# Fitting a nanobody to a cyclic phosphodiesterase-like protein

How does a binder cover an oily surface that has polar groups along its rim? This site on a cyclic phosphodiesterase-like protein from Verrucomicrobiota posed that problem, with phenylalanines, leucines and prolines lying beside a glutamate and several serines.

The target sequence: MTEHDPTAVLAYWLIPAEPTRSFFSSLIKELSERFDAPLFEPHLTIYSTSKGDQDAAEVLGRTFSVCEPFRLTVRDIEHSDELTKTLFVQFEPDRRLSEASDALRRASDRIDEYELNPHLSLIYQKIDPAVKSEVANSITLPFAEVTFDLAKAIVSPAQIKSRKDVEAWRVLAARPLRPHQVQ

The starting nanobody: QVQLVESVGGLVQPGDSLRLSCAASGPTLDDYNFAWFRQVPGKEREFVSHIYPQGFTLYADSVEGRFTISRDSAKRTVYLQMNTLAPEDTAAYYCAAHSELLFSPGTVGYWGSWGQGTLVTVSS

Predicted starting complex, target first:
Amino acid sequence: MTEHDPTAVLAYWLIPAEPTRSFFSSLIKELSERFDAPLFEPHLTIYSTSKGDQDAAEVLGRTFSVCEPFRLTVRDIEHSDELTKTLFVQFEPDRRLSEASDALRRASDRIDEYELNPHLSLIYQKIDPAVKSEVANSITLPFAEVTFDLAKAIVSPAQIKSRKDVEAWRVLAARPLRPHQVQ
Amino acid sequence: QVQLVESVGGLVQPGDSLRLSCAASGPTLDDYNFAWFRQVPGKEREFVSHIYPQGFTLYADSVEGRFTISRDSAKRTVYLQMNTLAPEDTAAYYCAAHSELLFSPGTVGYWGSWGQGTLVTVSS
């Protein structure tokens, strides 16, 4: 898949700050090894749309020019039969996040509302439901809140059906979010 | 494969502080979880604290705010700083190690390696 494929999707991700990013990366790696699943960067998709001729770096710059990191509250670990929601961390709704998602939509010249469901996937693989439920129950997150301090624009296949689609993800642009200065 | 040796404990007064150490040996220790458990005679071994490879920590409610777990990777040592000790903290203290994140850290049976234990007595 190329970055100019008209069937591709342009996704905007938030990336966890350290040390949380490393925790999620290690957990993803353990699950990948156990279930023969693809590796990927821990992320939360904040917006996605059909890829055209957008300048992803410009969109990130306009949207996040003066933007503090996002702090999201963990709700729980959830799972489903959908490949794109196999096993994931669910976050509570957040107003700043919803506003940023809408800003990305407007900067992309799109009208249709995006349904934001803030979550961070831990694995993309078909897993027996009983085993998946047991794995979900064995996960302890040693934090109640995740800070996201980096935004990325990603080229993705239009649908995620298999390992090769996850492995096709490519970064187009990235932008750090600046910490708020304590007075 | 991982071997764990706790420091000598001690006899202290209520309100005192004491620091336990656990020397660890073995390959790839930077990827290990470490924990402290304690056992009052006649009772089951209970969770005290856990430190993750990434530096996150967890504490049992009974010790949170008073005890601090830490590690020094260069010295291959895990510490338990115990402040504001009370008679109910009297127990044998054990350090434990495990290399995976997918397990139930509060459950004794999931920890793969254990130290010999060291006695801490807080006099009344």

Numbering runs sequentially along each chain, without an antibody scheme. All structures and binding effects here were computed and would need experiments to confirm them.

The nanobody began with CDR2 residues Y52, Q54, F56 and L58 around target F23 and P142. In CDR3, L101 and L102 lay against the target helix carrying L27, E30 and L31. Each variant was built from, and compared with, the best design so far: the incumbent.

## E to D at position 100, L to W at position 102

Binder E100 grazed target E30, while L102 packed against target L27, L31 and I139 and hydrogen-bonded to E30 through its backbone. The variant was predicted to bind far less strongly and was dropped. D100 put negative charge near E30, and W102 reached target R34 and V135, but both it and binder L101 lacked contact with L27. Repulsion, excess bulk or both may have been responsible.

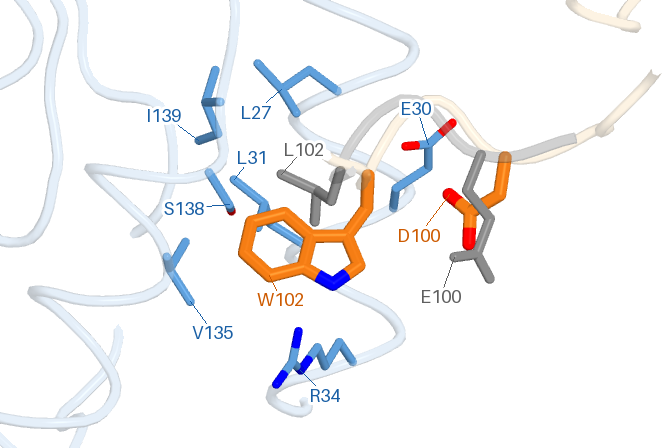
L102W and E100D near target L27, E30, L31 and I139, with old side chains gray, new ones orange and target residues blue. Here and below, any dashes link polar atoms that lie close in one sampled model; a bond that most other predictions lack is treated as absent in the text.

## Y to N at position 52, F to W at position 56

Both binder rings touched target F23 and P142, and F56 also reached P19, T20 and F143. With these edits, much predicted affinity was lost, and the incumbent stayed. No reliable pose emerged. Asparagine offers little nonpolar surface and tryptophan needs extra room, so either could have disrupted this patch.

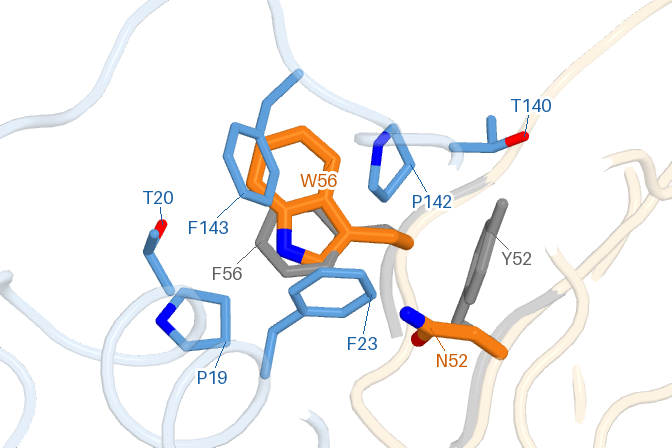
F56W and Y52N, overlaid on the earlier pose, near target F23, P142 and F143.

## E to S at position 100, F to G at position 103

Binder E100 and F103 only brushed target E30 and S138, respectively. The variant's predicted affinity increased, and it became the incumbent. S100 hydrogen-bonded to E30, and G103 formed a backbone-to-backbone hydrogen bond with S138. Replacing an acid with a donor and letting the main chain approach plausibly outweighed the losses: binder L101's packing on E30, and L102's L27 contact and backbone bond to E30.

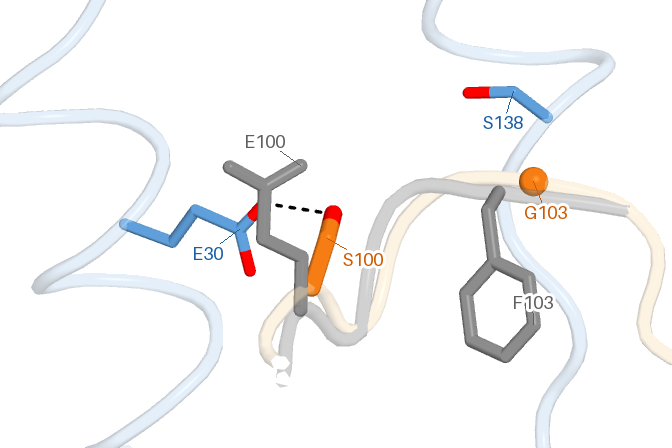
F103G and E100S with target E30 and S138.

## Y to N at position 52, L to H at position 102

Binder Y52 rested on target F23 and P142, and L102 now lay against E30, L31 and I139. Taking on these edits was expected to impair engagement severely, so they were discarded. The model found no convincing pose, perhaps because both nonpolar contacts had been given more polar side chains.

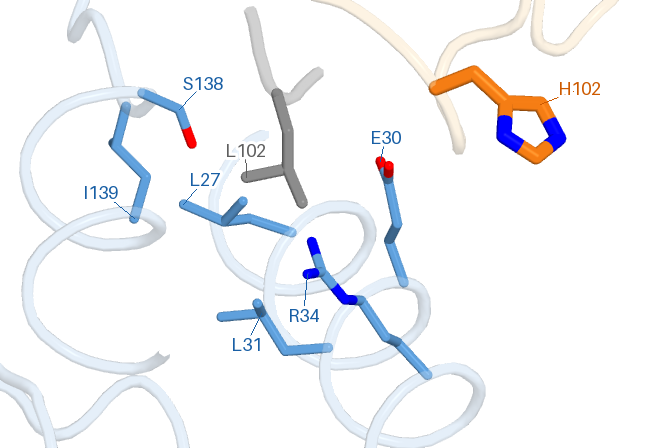
L102H, overlaid on the earlier pose, near target E30, L31 and I139.

## L to M at position 101, L to H at position 102

Binder L101 packed against target F23, S26 and L27, its backbone bonded to E30, while L102 covered E30, L31 and I139. The computed verdict was a much impaired binder, and the incumbent stood. M101 kept the leucine's contacts. H102 hydrogen-bonded to target E30 and R34 but left L31 and I139, suggesting that polar bonds were a poor trade for hydrophobic packing.

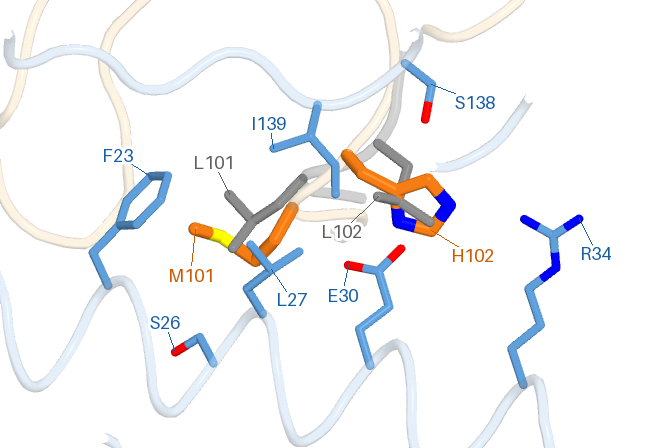
L102H and L101M near target F23, L27, E30, R34 and I139.

## L to K at position 102, G to S at position 103

Binder L102 touched target E30, L31 and I139, and G103 bonded to the S138 backbone. On this prediction, the edits made binding far weaker, and neither was kept. The nanobody took a different pose: K102 formed a salt bridge with target D76 and a hydrogen bond to the A136 backbone, while S103 skimmed R75. The charge may have been unwelcome in leucine's oily seat.

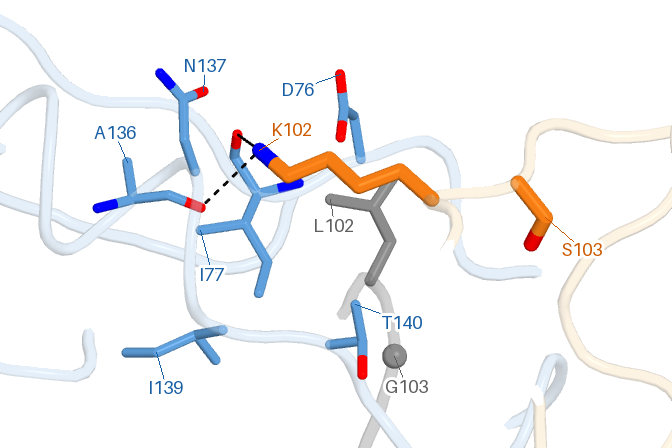
L102K and G103S, with the old binder overlaid on the new pose, near target D76, A136 and N137.

## Q to T at position 54, G to N at position 103

Binder Q54 packed against target S22 and F23 and hydrogen-bonded to S26, while G103 held the S138 backbone. The variant was expected to bind much less strongly and was set aside. T54 kept the packing but lost the bond, plausibly for lack of reach. N103 retained its backbone bond, though it may have strained the loop, and binder P105 gained contact with target T140.

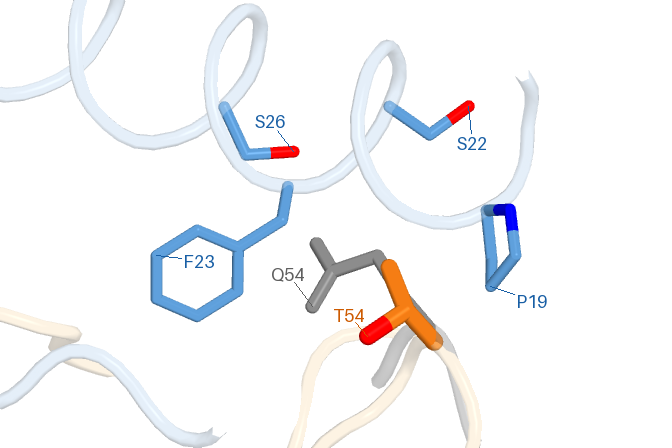
Q54T near target S22, F23 and S26.

## Y to V at position 52, F to L at position 56

Binder Y52 and F56 shared target F23 and P142, with F56 extending to P19, T20 and F143. As a result of these edits, predicted affinity was neither clearly gained nor lost, and the incumbent remained. V52 and L56 preserved those contacts except T20, and binder P105 met target T140. Nonpolar coverage seemed to matter more here than aromatic rings.

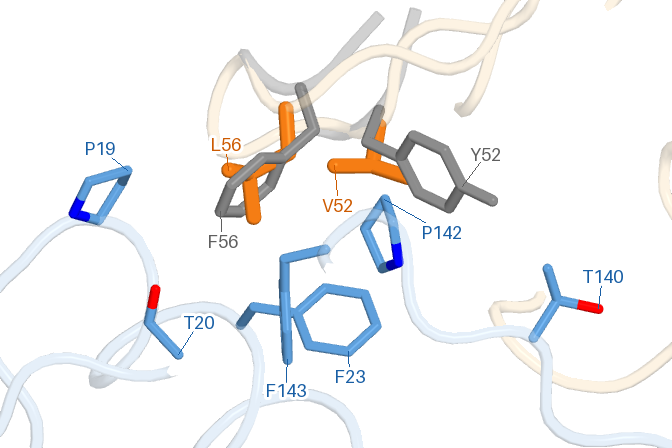
F56L and Y52V near target P19, T20, F23, P142 and F143.

## F to V at position 56, G to H at position 103

Binder F56 spanned target P19, T20, F23, P142 and F143, and G103 bonded to S138. The variant's modelled affinity decreased sharply, and it was rejected. V56 reached only P19 and P142, and binder L101 also lost F23. H103 kept the backbone bond and binder P105 touched target T140. Valine was probably too short, though histidine may have contributed.

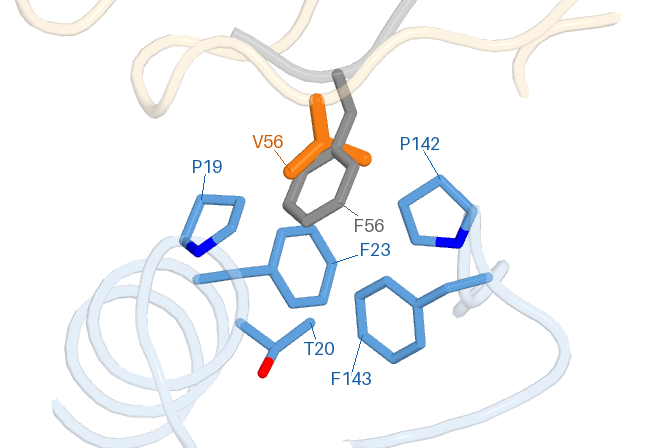
F56V near target P19, F23, P142 and F143.

## H to N at position 98, T to G at position 107

Neither of these CDR3 residues touched the target consistently. With both edits, engagement was predicted to be roughly preserved, which left the incumbent in place. N98 and G107 made no steady contacts either, consistent with positions outside the interface.

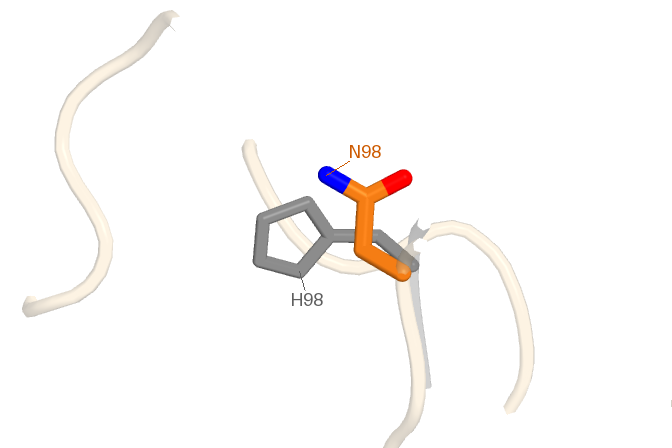
H98N, with no target residue close enough to draw.

## L to E at positions 101 and 102

Together these binder leucines covered target F23, S26, L27, E30, L31 and I139. The predicted verdict was a severely impaired binder, which went no further. No dependable pose was found. Two carboxylates would be costly to bury on this surface and would probably repel target E30.

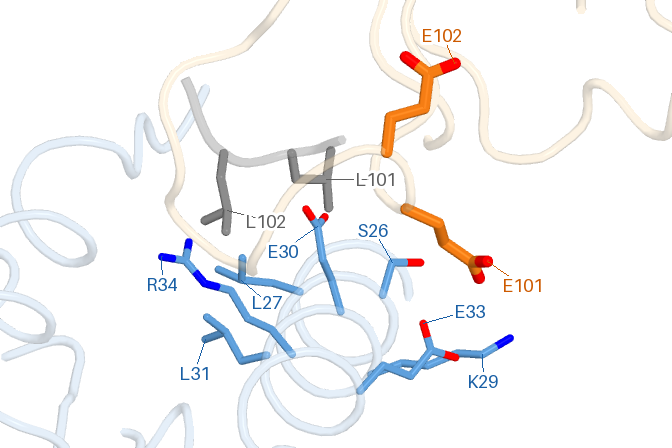
L101E and L102E, overlaid on the earlier pose, near target L27, E30, L31 and R34.

## S to I at position 100, L to A at position 102

Binder S100 hydrogen-bonded to target E30, and L102 packed against E30, L31 and I139. By this prediction, the edits made binding much weaker, so the incumbent held. The pose was uncertain, but isoleucine lacks serine's hydroxyl and alanine lacks leucine's reach, and either loss could have mattered.

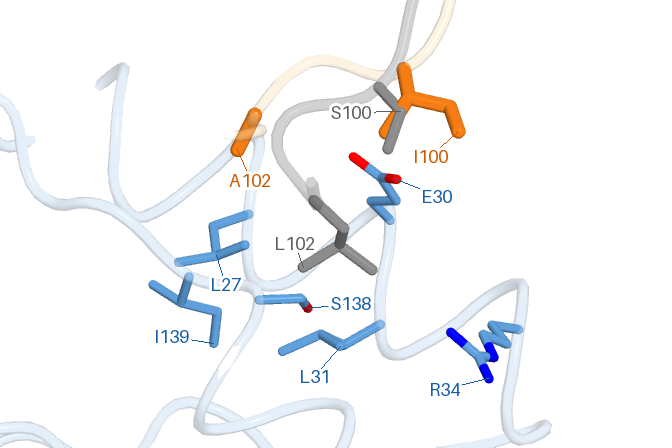
L102A and S100I, overlaid on the earlier pose, near target E30, L31 and I139.

## S to K at position 104, W to Y at position 111

Neither binder residue, both in CDR3, had a lasting target contact. The variant was predicted to bind more strongly and became the incumbent. K104 hydrogen-bonded to the backbone of target N137, while Y111 made no steady contact. Lysine's long reach to a carbonyl near the end of a helix offered a plausible explanation, although the edits were never separated.

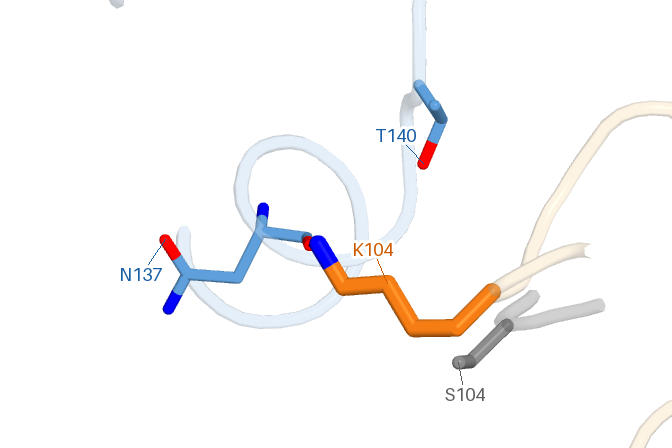
S104K near target N137 and T140.

## Y to I at position 52, L to Q at position 101

Binder Y52 touched target F23 and P142, and L101 touched F23, S26 and L27. Following these edits, much computed affinity was lost, and neither was retained. I52 touched only F23, and Q101 kept just the backbone bond to target E30. Binder Q54 lost its S26 bond and F56 its F23 contact. Since valine had been tolerated at 52 in one pairing, polar glutamine was the likelier cause.

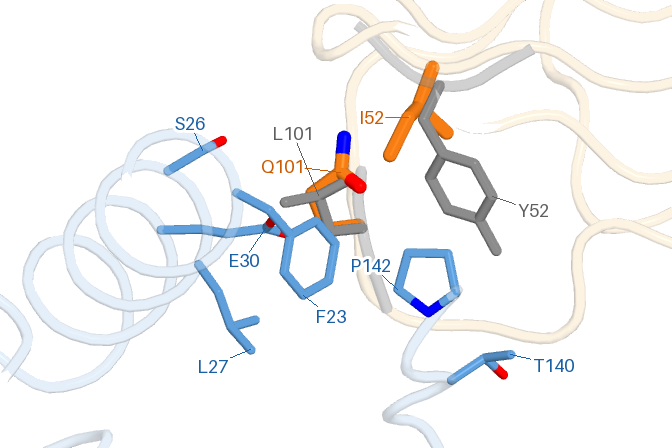
L101Q and Y52I near target F23, S26, L27 and P142.

## F to L at position 56, L to G at position 101

Binder F56 covered the patch from target P19 to F143, and L101 lay on F23, S26 and L27. The variant's predicted affinity decreased, and the incumbent stayed. L56 again gave up only T20, whereas G101 kept only the backbone bond to E30, making the missing side chain the likelier problem. Binder Q54 lost its S26 bond, although L58 gained contact with target P142 and L102 with L27.

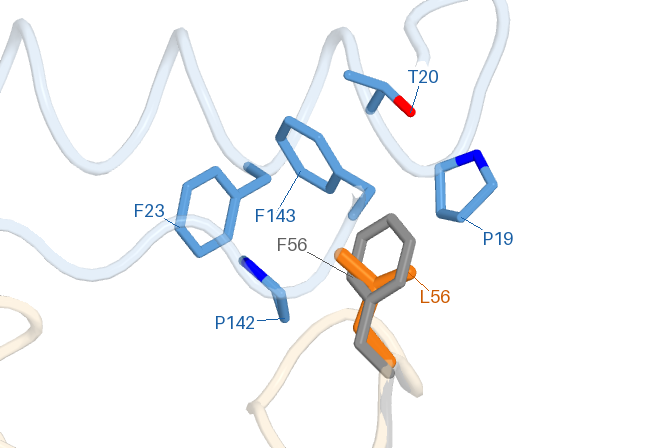
F56L near target P19, T20, F23, P142 and F143.

## S to A at position 100, G to Q at position 103

Binder S100 and G103 hydrogen-bonded to target E30 and S138, respectively. Taking on these edits was predicted to impair engagement, and they were dropped. A100 and Q103 only grazed those partners. Binder L102 regained target L27 and its backbone bond to E30, and L58 touched P142, apparently too little to repay the lost bonds.

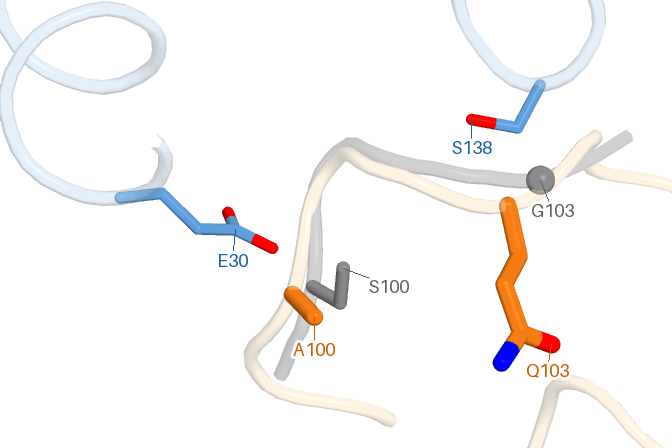
G103Q and S100A with target E30 and S138.

## H to T at position 98, T to N at position 107

Binder H98 and T107 still had no steady target contacts. The computed verdict was an improved binder, which became the incumbent. T98 and N107 had none either, but binder L58 packed against target P142 and K104 against S138. A shift in loop shape was possible, though the contacts did not establish a cause.

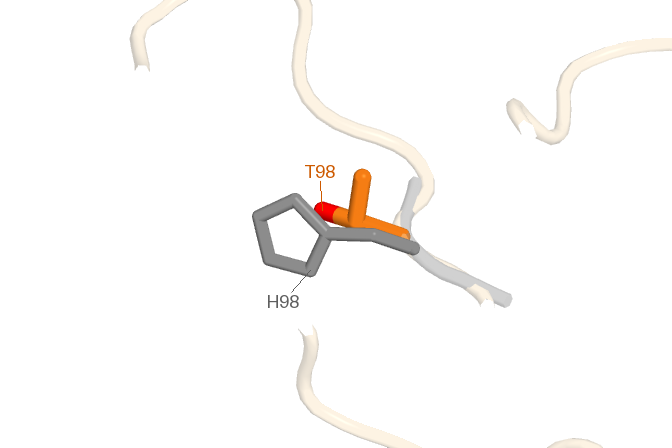
H98T, with no target residue near enough to draw.

## Y to K at position 52, L to F at position 101

Binder Y52 sat on target F23 and P142, and L101 on F23, S26 and L27. On this prediction, the edits made binding weaker, and the incumbent was kept. K52 retained both contacts, presumably through its hydrocarbon stem, while F101 missed L27. Binder L58 lost target P142, and K104 lost S138. A partly buried charge or an ill-fitting ring could explain the decline.

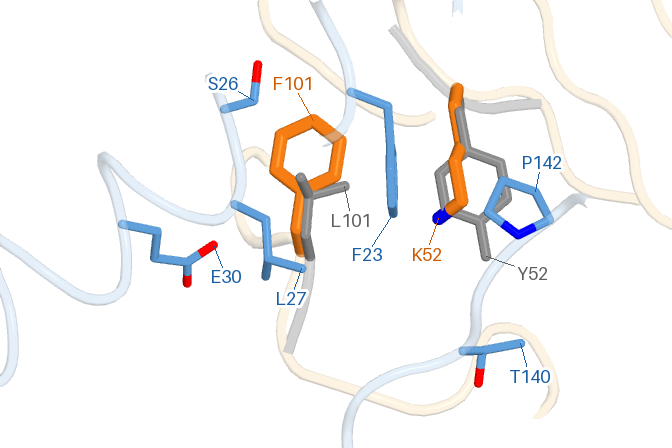
L101F and Y52K near target F23, S26, L27 and P142.

## What this target wants from a binder

The best design carried H to T at position 98, E to S at 100, F to G at 103, S to K at 104, T to N at 107 and W to Y at 111. It had a confidently modelled interface and was predicted to bind far more strongly than the start.

Its sequence: QVQLVESVGGLVQPGDSLRLSCAASGPTLDDYNFAWFRQVPGKEREFVSHIYPQGFTLYADSVEGRFTISRDSAKRTVYLQMNTLAPEDTAAYYCAATSSLLGKPGNVGYYGSWGQGTLVTVSS

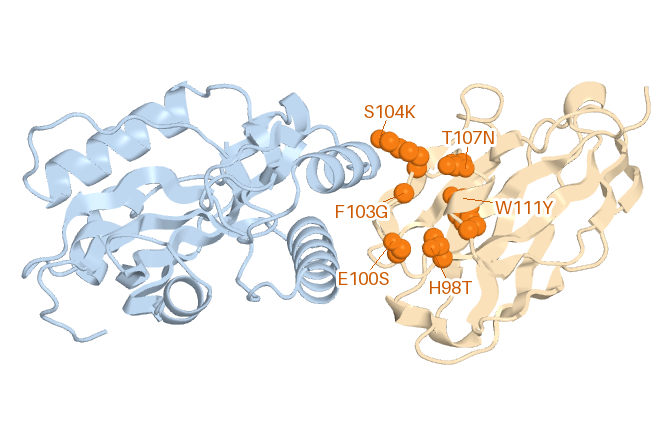
The final complex, with the target pale blue, the binder pale orange and side chains that differ from the start as orange spheres.

The predictions favored a hydrophobic core, though paired edits left individual contributions uncertain. Binder positions 52 and 56 needed nonpolar coverage of target F23 and P142, with enough length at 56 to reach F143. Tyrosine and phenylalanine served, as did valine with leucine. Leucines were favored at binder positions 101 and 102, covering target F23, L27, L31 and I139.

At the rim, the predictions favored well-placed hydrogen bonds: binder Q54 to target S26, a small neutral donor at 100 to E30, glycine at 103 against the S138 backbone, and lysine at 104 reaching the N137 and I139 backbones. They argued against acids beside target E30, side chains at binder position 103, and polar, charged, much smaller or bulkier replacements for the two CDR3 leucines.